Engineer: The target is a cold-shock domain (CSD) protein from Brucellaceae, possibly one domain of a longer chain. The site consists of beta strands and neighbouring loops, and the binder is a nanobody.

Target sequence: MPLGKLKAWRNGYGFIETETGSDMFVHITAFQLAGEEPEVGAVYSYKNGIFKDKIIATHLKRVDEHGDG

Starting nanobody: QVQLQESGGGLVQPGGSLRLSCAASGGTISGSAMSWVRQAPGEGREWVSSIGTKGDITFYADSVKGRFTIARDNVKNTLYLLMDSLKSDDTAVYYCAKYDTTPEDGNKTHWGQGTQVTVSS

A model of the two together, with the target as the first chain:
């Protein structure tokens, strides 16, 4: 399951820093469909998908904090 | 401007093997993650596999995991897909894709022209 950190958020979209070394575009709808909130610095698991001739992140899931408190 | 050209497709029987190549020109792939994507007749495009810039991180769709191997050779500027244990469901046009994010464009996928793989008994 690939992991990525949301590195930047704009008005309705952002970029995930991925393990593959290329940033991946993510639209707010991917978070809305997942029931997740976009939070810069948070880590998400995701699946690769295709939408409108672009490789996109789908099925986002926040990777929970563990052991902090 | 990078141009991607796939090759190595063909007709193969179930259980057979093929090696696809994707040669890049007019630009390098060494700084970019690369992907294989396929499209069966009458279907949407399906992501198959991705490989990181160094080649040490790989991901596969569940439908091909254990049967397909993605690899890259940054010196030869070429991406590969080794396909083993082919099934009729693998019949599709296979595209390589270069993922490019820049400040100006934000997100852009560069597509090759595709190579046909047909698995038929």
């Amino acid at each position: 399951m690939p992991l990525g950190k949301l590195k930047a958020w704009r008005n309705g979209y952002g970029f995930i820093e991925t393990e593959t070394g290329s940033d991946m575009f993510v639209h707010i709808t991917a978070f809305q469909l997942a029931g997740e909130e976009p939070e810069v610095g948070a880590v998400y698991s995701y699946k690769n998908g295709i939408f409108k001739d672009k490789i996109i992140a789908t099925h986002l899931k926040r990777v929970d904090e563990h052991g902090d408190g | 401007q990078v141009q991607l050209q796939e090759s190595g497709g063909g007709l193969v029987q179930p259980g057979g093997s093929l090696r696809l190549s994707c040669a890049a020109s007019g630009g390098t792939i060494s700084g970019s993650a690369m992907s294989w994507v396929r499209q069966a007749p009458g279907e949407g495009r399906e992501w198959v596999s991705s490989i990181g810039t160094k080649g040490d991180i790989t991901f596969y769709a569940d439908s091909v995991k254990g049967r397909f191997t993605i690899a890259r050779d940054n010196v030869k500027n070429t991406l590969y897909l080794l396909m083993d244990s082919l099934k009729s469901d693998d019949t599709a046009v296979y595209y390589c894709a270069k993922y490019d994010t820049t400040p100006e464009d934000g997100n852009k996928t560069h597509w090759g022209q595709g190579t046909q793989v047909t698995v038929s008994s």

Analyst: All structures and outcomes here come from a model's predictions, not from experiments. Numbering is sequential along each chain, with no antibody scheme.

Engineer: The first mutant changes binder Ile57 to His in CDR2 and Thr109 to Phe in CDR3. Ile57 rests against target Glu19, while Thr109 has no stable contact.

Analyst: It scores level with the start. The model cannot place it reliably, so contacts offer no explanation.

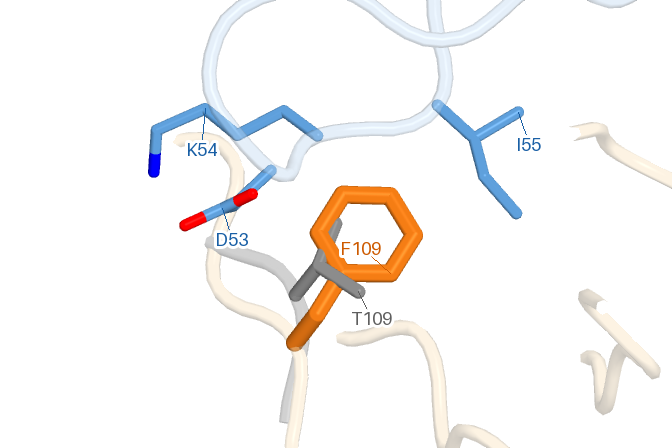
Thr109 to Phe near target Asp53, Lys54 and Ile55, with the old side chain gray, the new one orange and target residues blue. Here and below, any dashes link polar atoms that lie close in one sampled model; the description keeps to bonds found in a majority of the models.

Engineer: What about Phe59 to Tyr in CDR2? The phenylalanine has no consistent partner.

Analyst: The predicted effect is neutral, so the start remains the current lead. Tyr59 meets target Pro2 and Thr20 and hydrogen-bonds to Glu19. The pose shifts, bringing CDR3 against target Phe15 and Lys54, yet these contacts bring no clear gain.

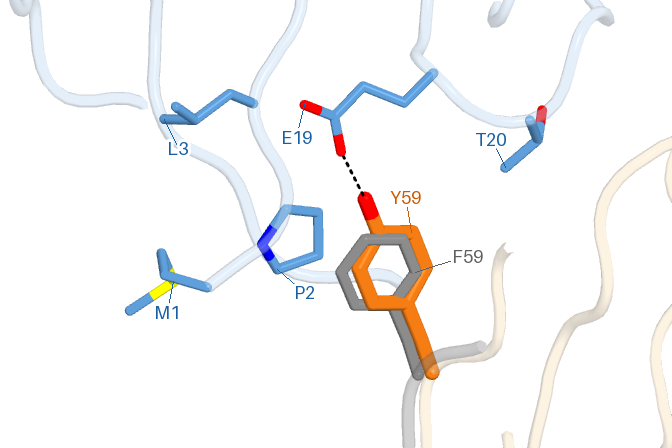
Phe59 to Tyr near target Pro2, Glu19 and Thr20.

Engineer: Suppose Phe59 to Tyr comes with Ala33 to Thr in CDR1, where the alanine also lacks a stable contact.

Analyst: That pair scores above the start and becomes the current lead. In a shifted pose, Thr33 hydrogen-bonds to target Thr20 and Ser22, Tyr59 lies against target Pro2 and Thr20, and binder Thr53 bonds to the Thr20 backbone. Since Tyr59 alone is neutral, the new hydroxyl at 33 probably matters, by itself or with the tyrosine.

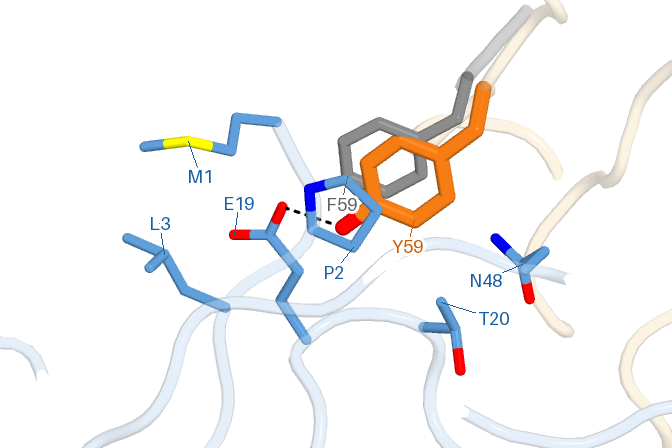
Phe59 to Tyr, with target Pro2, Glu19, Thr20 and Asn48.

Engineer: In CDR3, Thr101 sits against target Phe15. What does Thr101 to Phe do?

Analyst: Predicted affinity is about unchanged. The ring keeps Phe15 and reaches target Asp23, but binder Tyr99 trades target Ile55 for Ser22 and Asp23. The gains and loss may cancel.

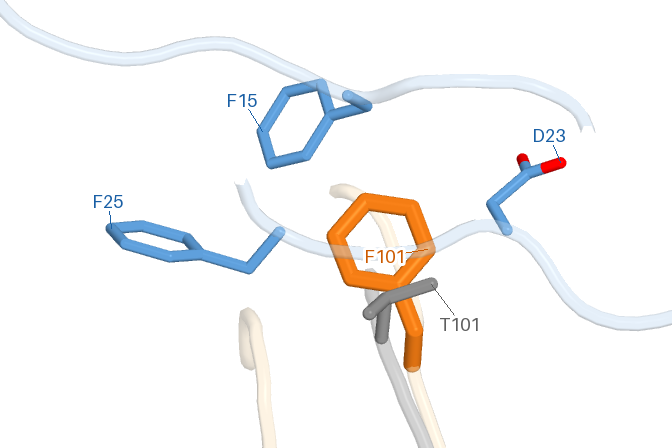
Thr101 to Phe beside target Phe15, Asp23 and Phe25.

Engineer: And Pro103 to Tyr in the same loop? The proline's backbone hydrogen-bonds to target Arg10.

Analyst: It ties with the current lead by the score. The tyrosine leans on Arg10 in place of that bond, perhaps an even exchange.

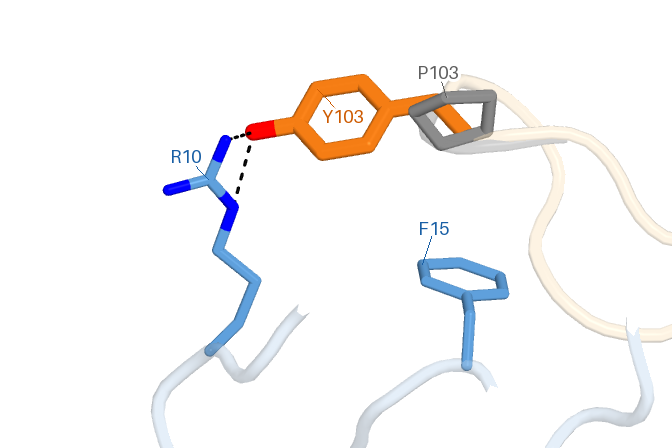
Pro103 to Tyr beside target Arg10 and Phe15.

Engineer: Gly52 in CDR2 only grazes target Thr20. How does Gly52 to Tyr fare?

Analyst: It is far less likely to bind, by the model. No dependable pose emerges, but a plausible reason is that the ring has no room here.

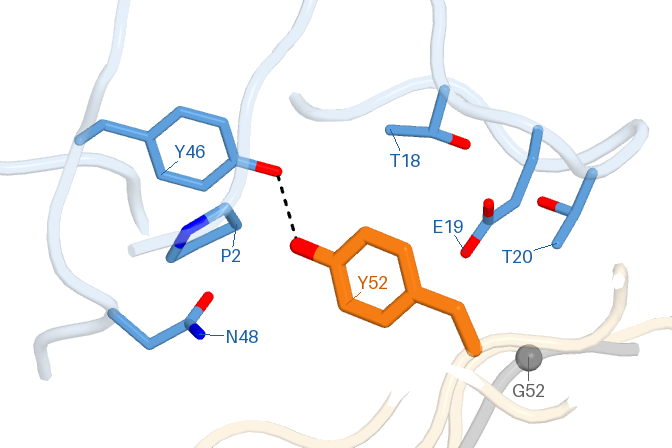
Gly52 to Tyr, with target Glu19, Thr20, Tyr46 and Asn48.

Engineer: Take Thr109 to Asn. In the current lead, the threonine touches target Ile55 and hydrogen-bonds to its backbone.

Analyst: The predicted effect is positive, and the change is carried forward. Asn109 keeps those interactions and adds target Lys54, while binder Pro103 settles on target Phe15. Some contacts go, including binder Trp111 with target Asp53. The amide's longer reach may suit this strand better.

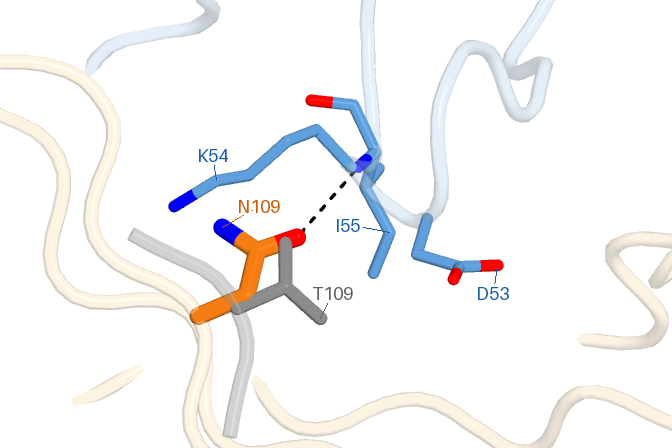
Thr109 to Asn beside target Asp53, Lys54 and Ile55.

Engineer: What of Ser35 to Glu in CDR1? The serine just brushes target Ile55.

Analyst: It scores far below the current lead. Glu35 presses on Ile55, and binder Ser50 gains a hydrogen bond to target Asn48. Burying a carboxylate beside a hydrophobic side chain probably costs more than the added contacts return.

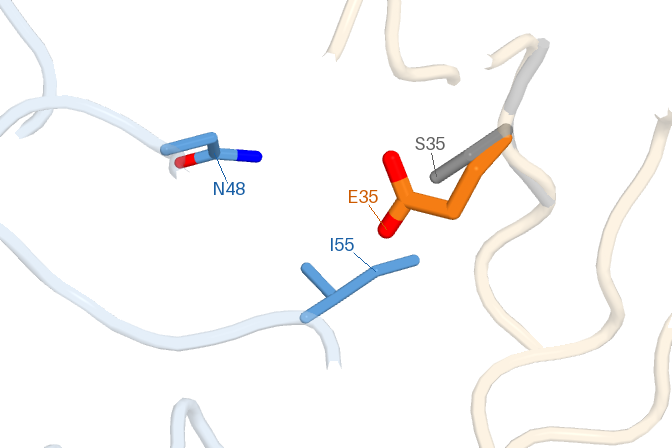
Ser35 to Glu near target Asn48 and Ile55.

Engineer: Consider Thr33 to Glu with Tyr99 to Gln in CDR3. Thr33 bonds to target Thr20 and Ser22. Tyr99 contacts target Met24 and Ile55 and bonds to the Phe25 backbone.

Analyst: The model sees little difference, so the current lead stays. Glu33 holds Thr20 but loses Ser22, and Gln99 retains only Ile55. New contacts elsewhere, such as binder Thr101 with target Asp23, may compensate. The ring at 99 seems dispensable.

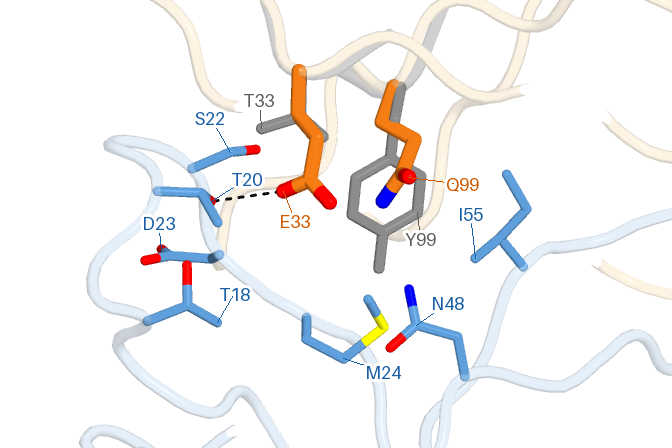
Tyr99 to Gln and Thr33 to Glu, with target Thr20, Ser22, Met24 and Ile55.

Engineer: Pro103 now lies against target Ala8 and Phe15. What happens with Pro103 to Leu?

Analyst: That is expected to reduce affinity. Leucine keeps Phe15 but loses Ala8. Proline's compact ring may fit better, though the neutral tyrosine result on an earlier lead suggests it is not the only option.

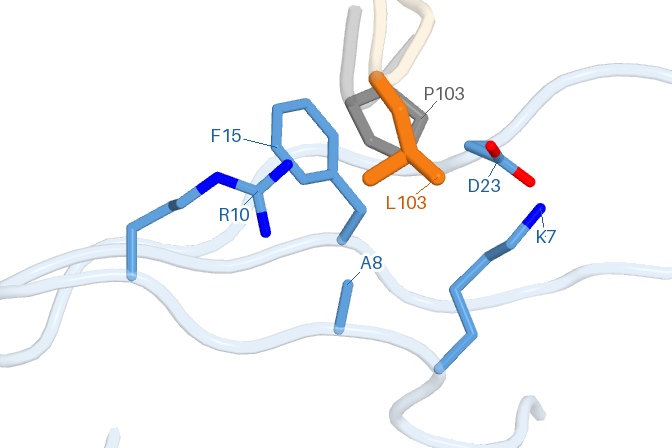
Pro103 to Leu near target Ala8, Arg10 and Phe15.

Engineer: How about Thr53 to Pro with Tyr59 to Phe, both in CDR2? Thr53 bonds to the backbone of target Thr20 through its own backbone and side chain, and touches Gly21. Tyr59 rests on target Pro2.

Analyst: The predicted effect is strongly negative, and the pose is uncertain. Proline has neither a backbone NH nor a hydroxyl, and phenylalanine drops a hydroxyl too. Lost hydrogen bonding is a likely cause, but the changes cannot be separated.

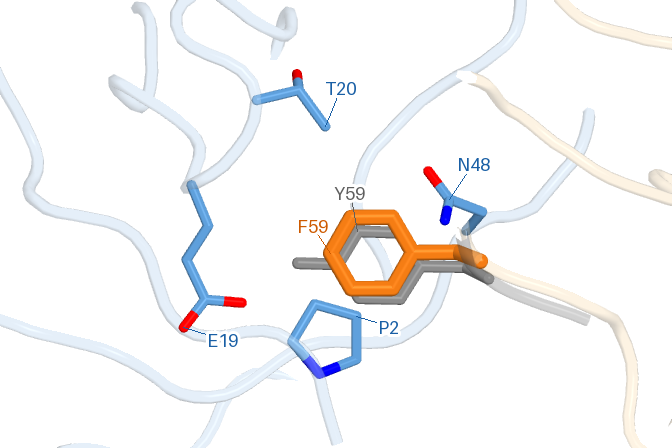
Tyr59 to Phe near target Pro2, Glu19 and Thr20.

Engineer: Another mutant pairs Ser32 to Arg in CDR1 with Asn109 to Ser. Ser32 skims target Ser22, while Asn109 engages target Lys54 and Ile55.

Analyst: It is far inferior by the score. Arg32 still hardly reaches Ser22, and Ser109 loses the backbone bond and most of its packing. Serine may be too short, although the arginine could contribute.

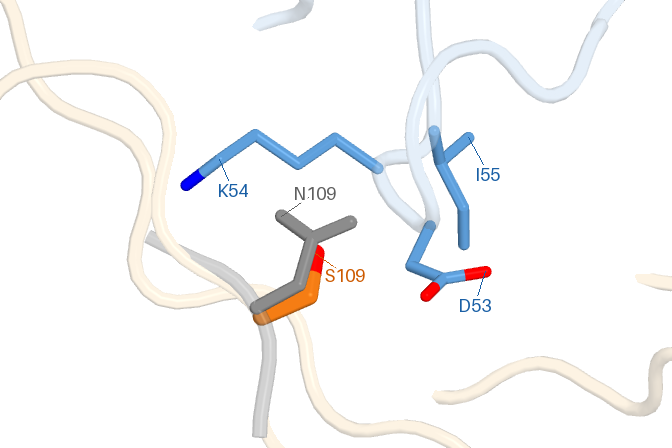
Asn109 to Ser beside target Asp53, Lys54 and Ile55.

Engineer: And Ile57 to His with Thr102 to Phe? Ile57 contacts target Glu19, and Thr102 in CDR3 lightly touches target Phe15 and Asp23.

Analyst: Together they are expected to reduce affinity sharply. His57 keeps Glu19, but Phe102 finds no lasting partner. Binder Thr101 loses target Phe15, and binder Asn107 loses its backbone bond to target Lys54. That suggests a disturbed CDR3, though neither change is isolated.

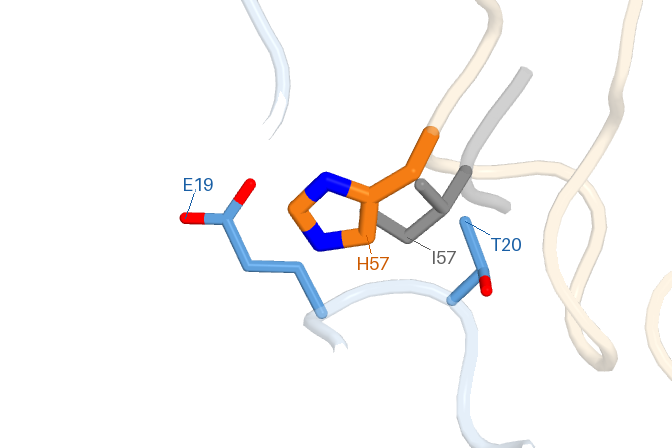
Ile57 to His beside target Glu19 and Thr20.

Engineer: What about Tyr99 to Arg with Asn109 to Trp? Tyr99 engages target Met24, Phe25 and Ile55, and Asn109 holds target Lys54 and Ile55.

Analyst: This mutant falls far below the current lead in score, with no trustworthy placement. Charge or bulk near Ile55 could be responsible, but there are no contacts to check that against.

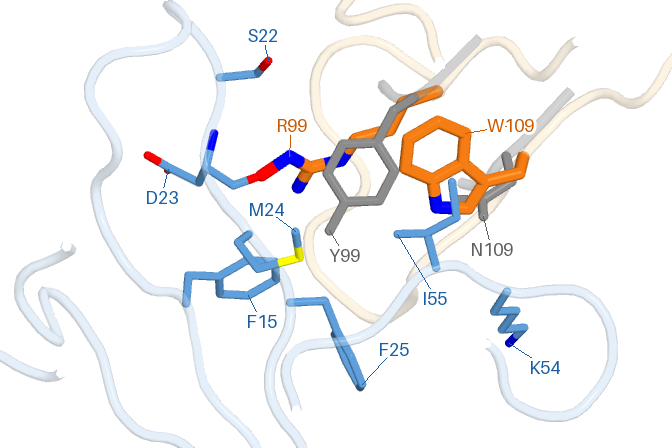
Tyr99 to Arg and Asn109 to Trp, with target Met24, Phe25, Lys54 and Ile55.

Engineer: How does Gly52 to Tyr do on the lead that carries Asn109? The glycine still just grazes target Thr20.

Analyst: Again the predicted effect is strongly negative and the pose unresolved. The same result in both backgrounds supports the idea of limited space.

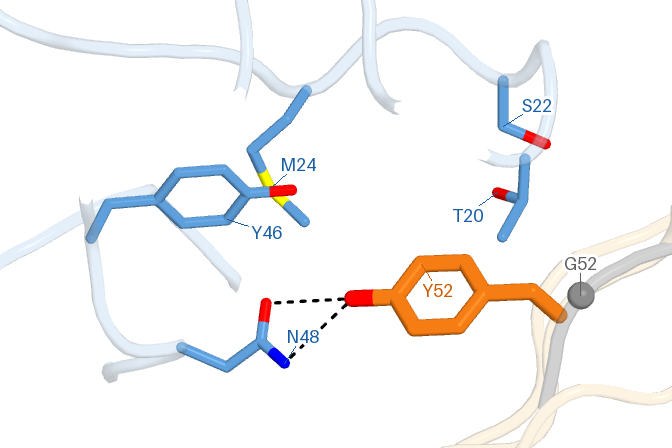
Gly52 to Tyr, with target Thr20, Ser22, Met24 and Tyr46.

Engineer: And Gly52 to Ser, at that same light contact?

Analyst: It is less likely to bind, by the model, though the drop is smaller than with tyrosine. Ser52 sits against target Thr20. The penalty grows with size, which suggests crowding or a backbone shape that favors glycine.

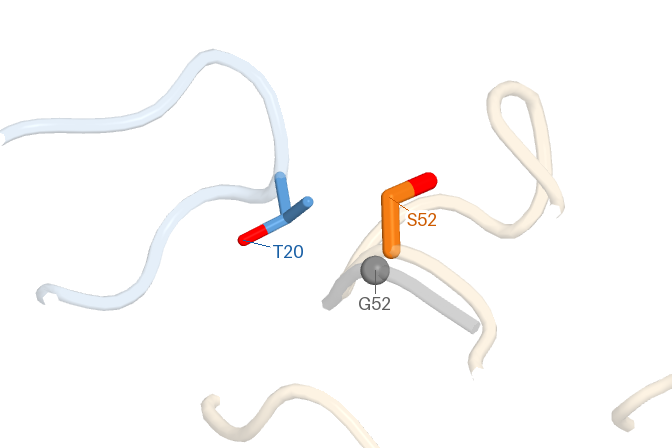
Gly52 to Ser beside target Thr20.

Engineer: Thr101 lies against target Phe15 and Phe25. What does Thr101 to Glu give?

Analyst: A large reduction in affinity is expected. Glu101 has no settled contact with the target. This aromatic patch accepts threonine or, on an earlier lead, phenylalanine, so charge is a likelier problem than size.

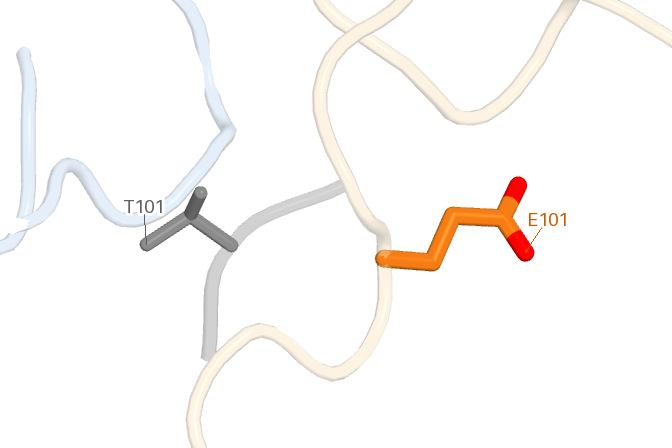
Thr101 to Glu, with the old binder laid onto the new pose and no target residue close enough to draw.

Engineer: Take Asn109 to Ile. The asparagine touches target Lys54 and Ile55 and bonds to the latter's backbone.

Analyst: By the score it is much inferior. Ile109 keeps only the packing against Ile55, while binder Trp111 regains target Asp53. Unlike threonine and asparagine, isoleucine has no side-chain hydrogen-bond donor, which probably explains the loss.

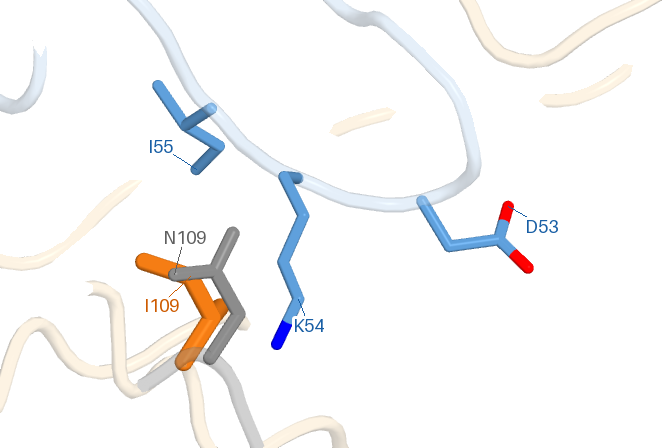
Asn109 to Ile beside target Asp53, Lys54 and Ile55.

Engineer: What about Tyr99 to Leu? The tyrosine contacts target Met24 and Ile55 and bonds to the Phe25 backbone.

Analyst: It is expected to enhance affinity and becomes the current lead. Leu99 keeps just Ile55, and binder Thr101 gains target Asp23. The neutral mutant containing Gln99 shows those contacts too, so they do not fully explain the gain. A compact hydrophobic side chain may simply match Ile55 better.

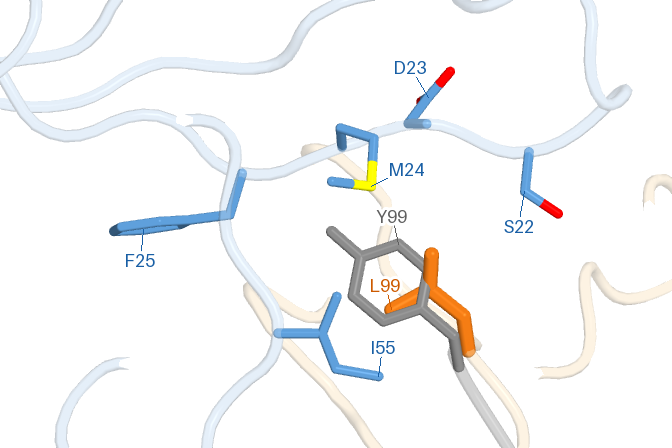
Tyr99 to Leu near target Asp23, Met24, Phe25 and Ile55.

Engineer: Which design is best overall?

Analyst: The one combining Ala33 to Thr, Phe59 to Tyr, Thr109 to Asn and Tyr99 to Leu. It scores far above the start, with a confidently predicted interface.

Its sequence: QVQLQESGGGLVQPGGSLRLSCAASGGTISGSTMSWVRQAPGEGREWVSSIGTKGDITYYADSVKGRFTIARDNVKNTLYLLMDSLKSDDTAVYYCAKLDTTPEDGNKNHWGQGTQVTVSS

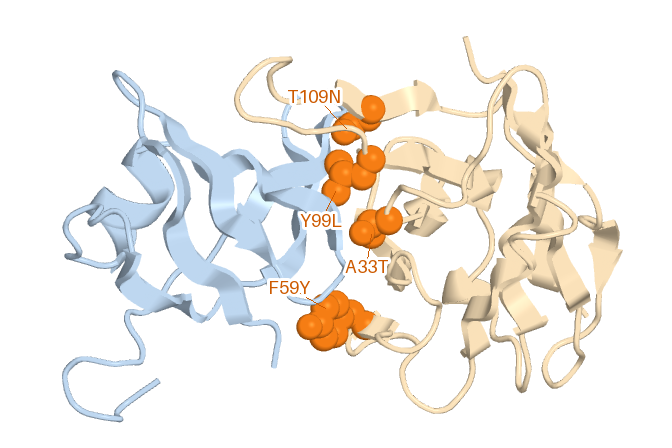
The whole final complex, with the target pale blue, the binder pale orange and side chains that differ from the start as orange spheres.

Engineer: So what does this target want from a binder?

Analyst: Around target Thr20 and Ser22, the predictions favor small hydrogen-bonding residues, binder Thr33 and Thr53, with Tyr59 alongside reaching target Pro2 and Glu19. Over the target's aromatic patch of Phe15 and Phe25, they favor uncharged CDR3 residues such as Thr101 and Pro103.

Target Ile55 is best served by hydrophobic packing from binder Leu99 and Trp111, with the amides of Asn107 and Asn109 bonding to its backbone. The framework also contributes: binder Val37 and Trp47 cover target Ile50, and binder Arg45 forms a salt bridge with target Asp53.

In the binder, the predictions argue against enlarging Gly52, placing glutamate at 35 or 101, using leucine at 103, or giving up the hydrogen bond at 109.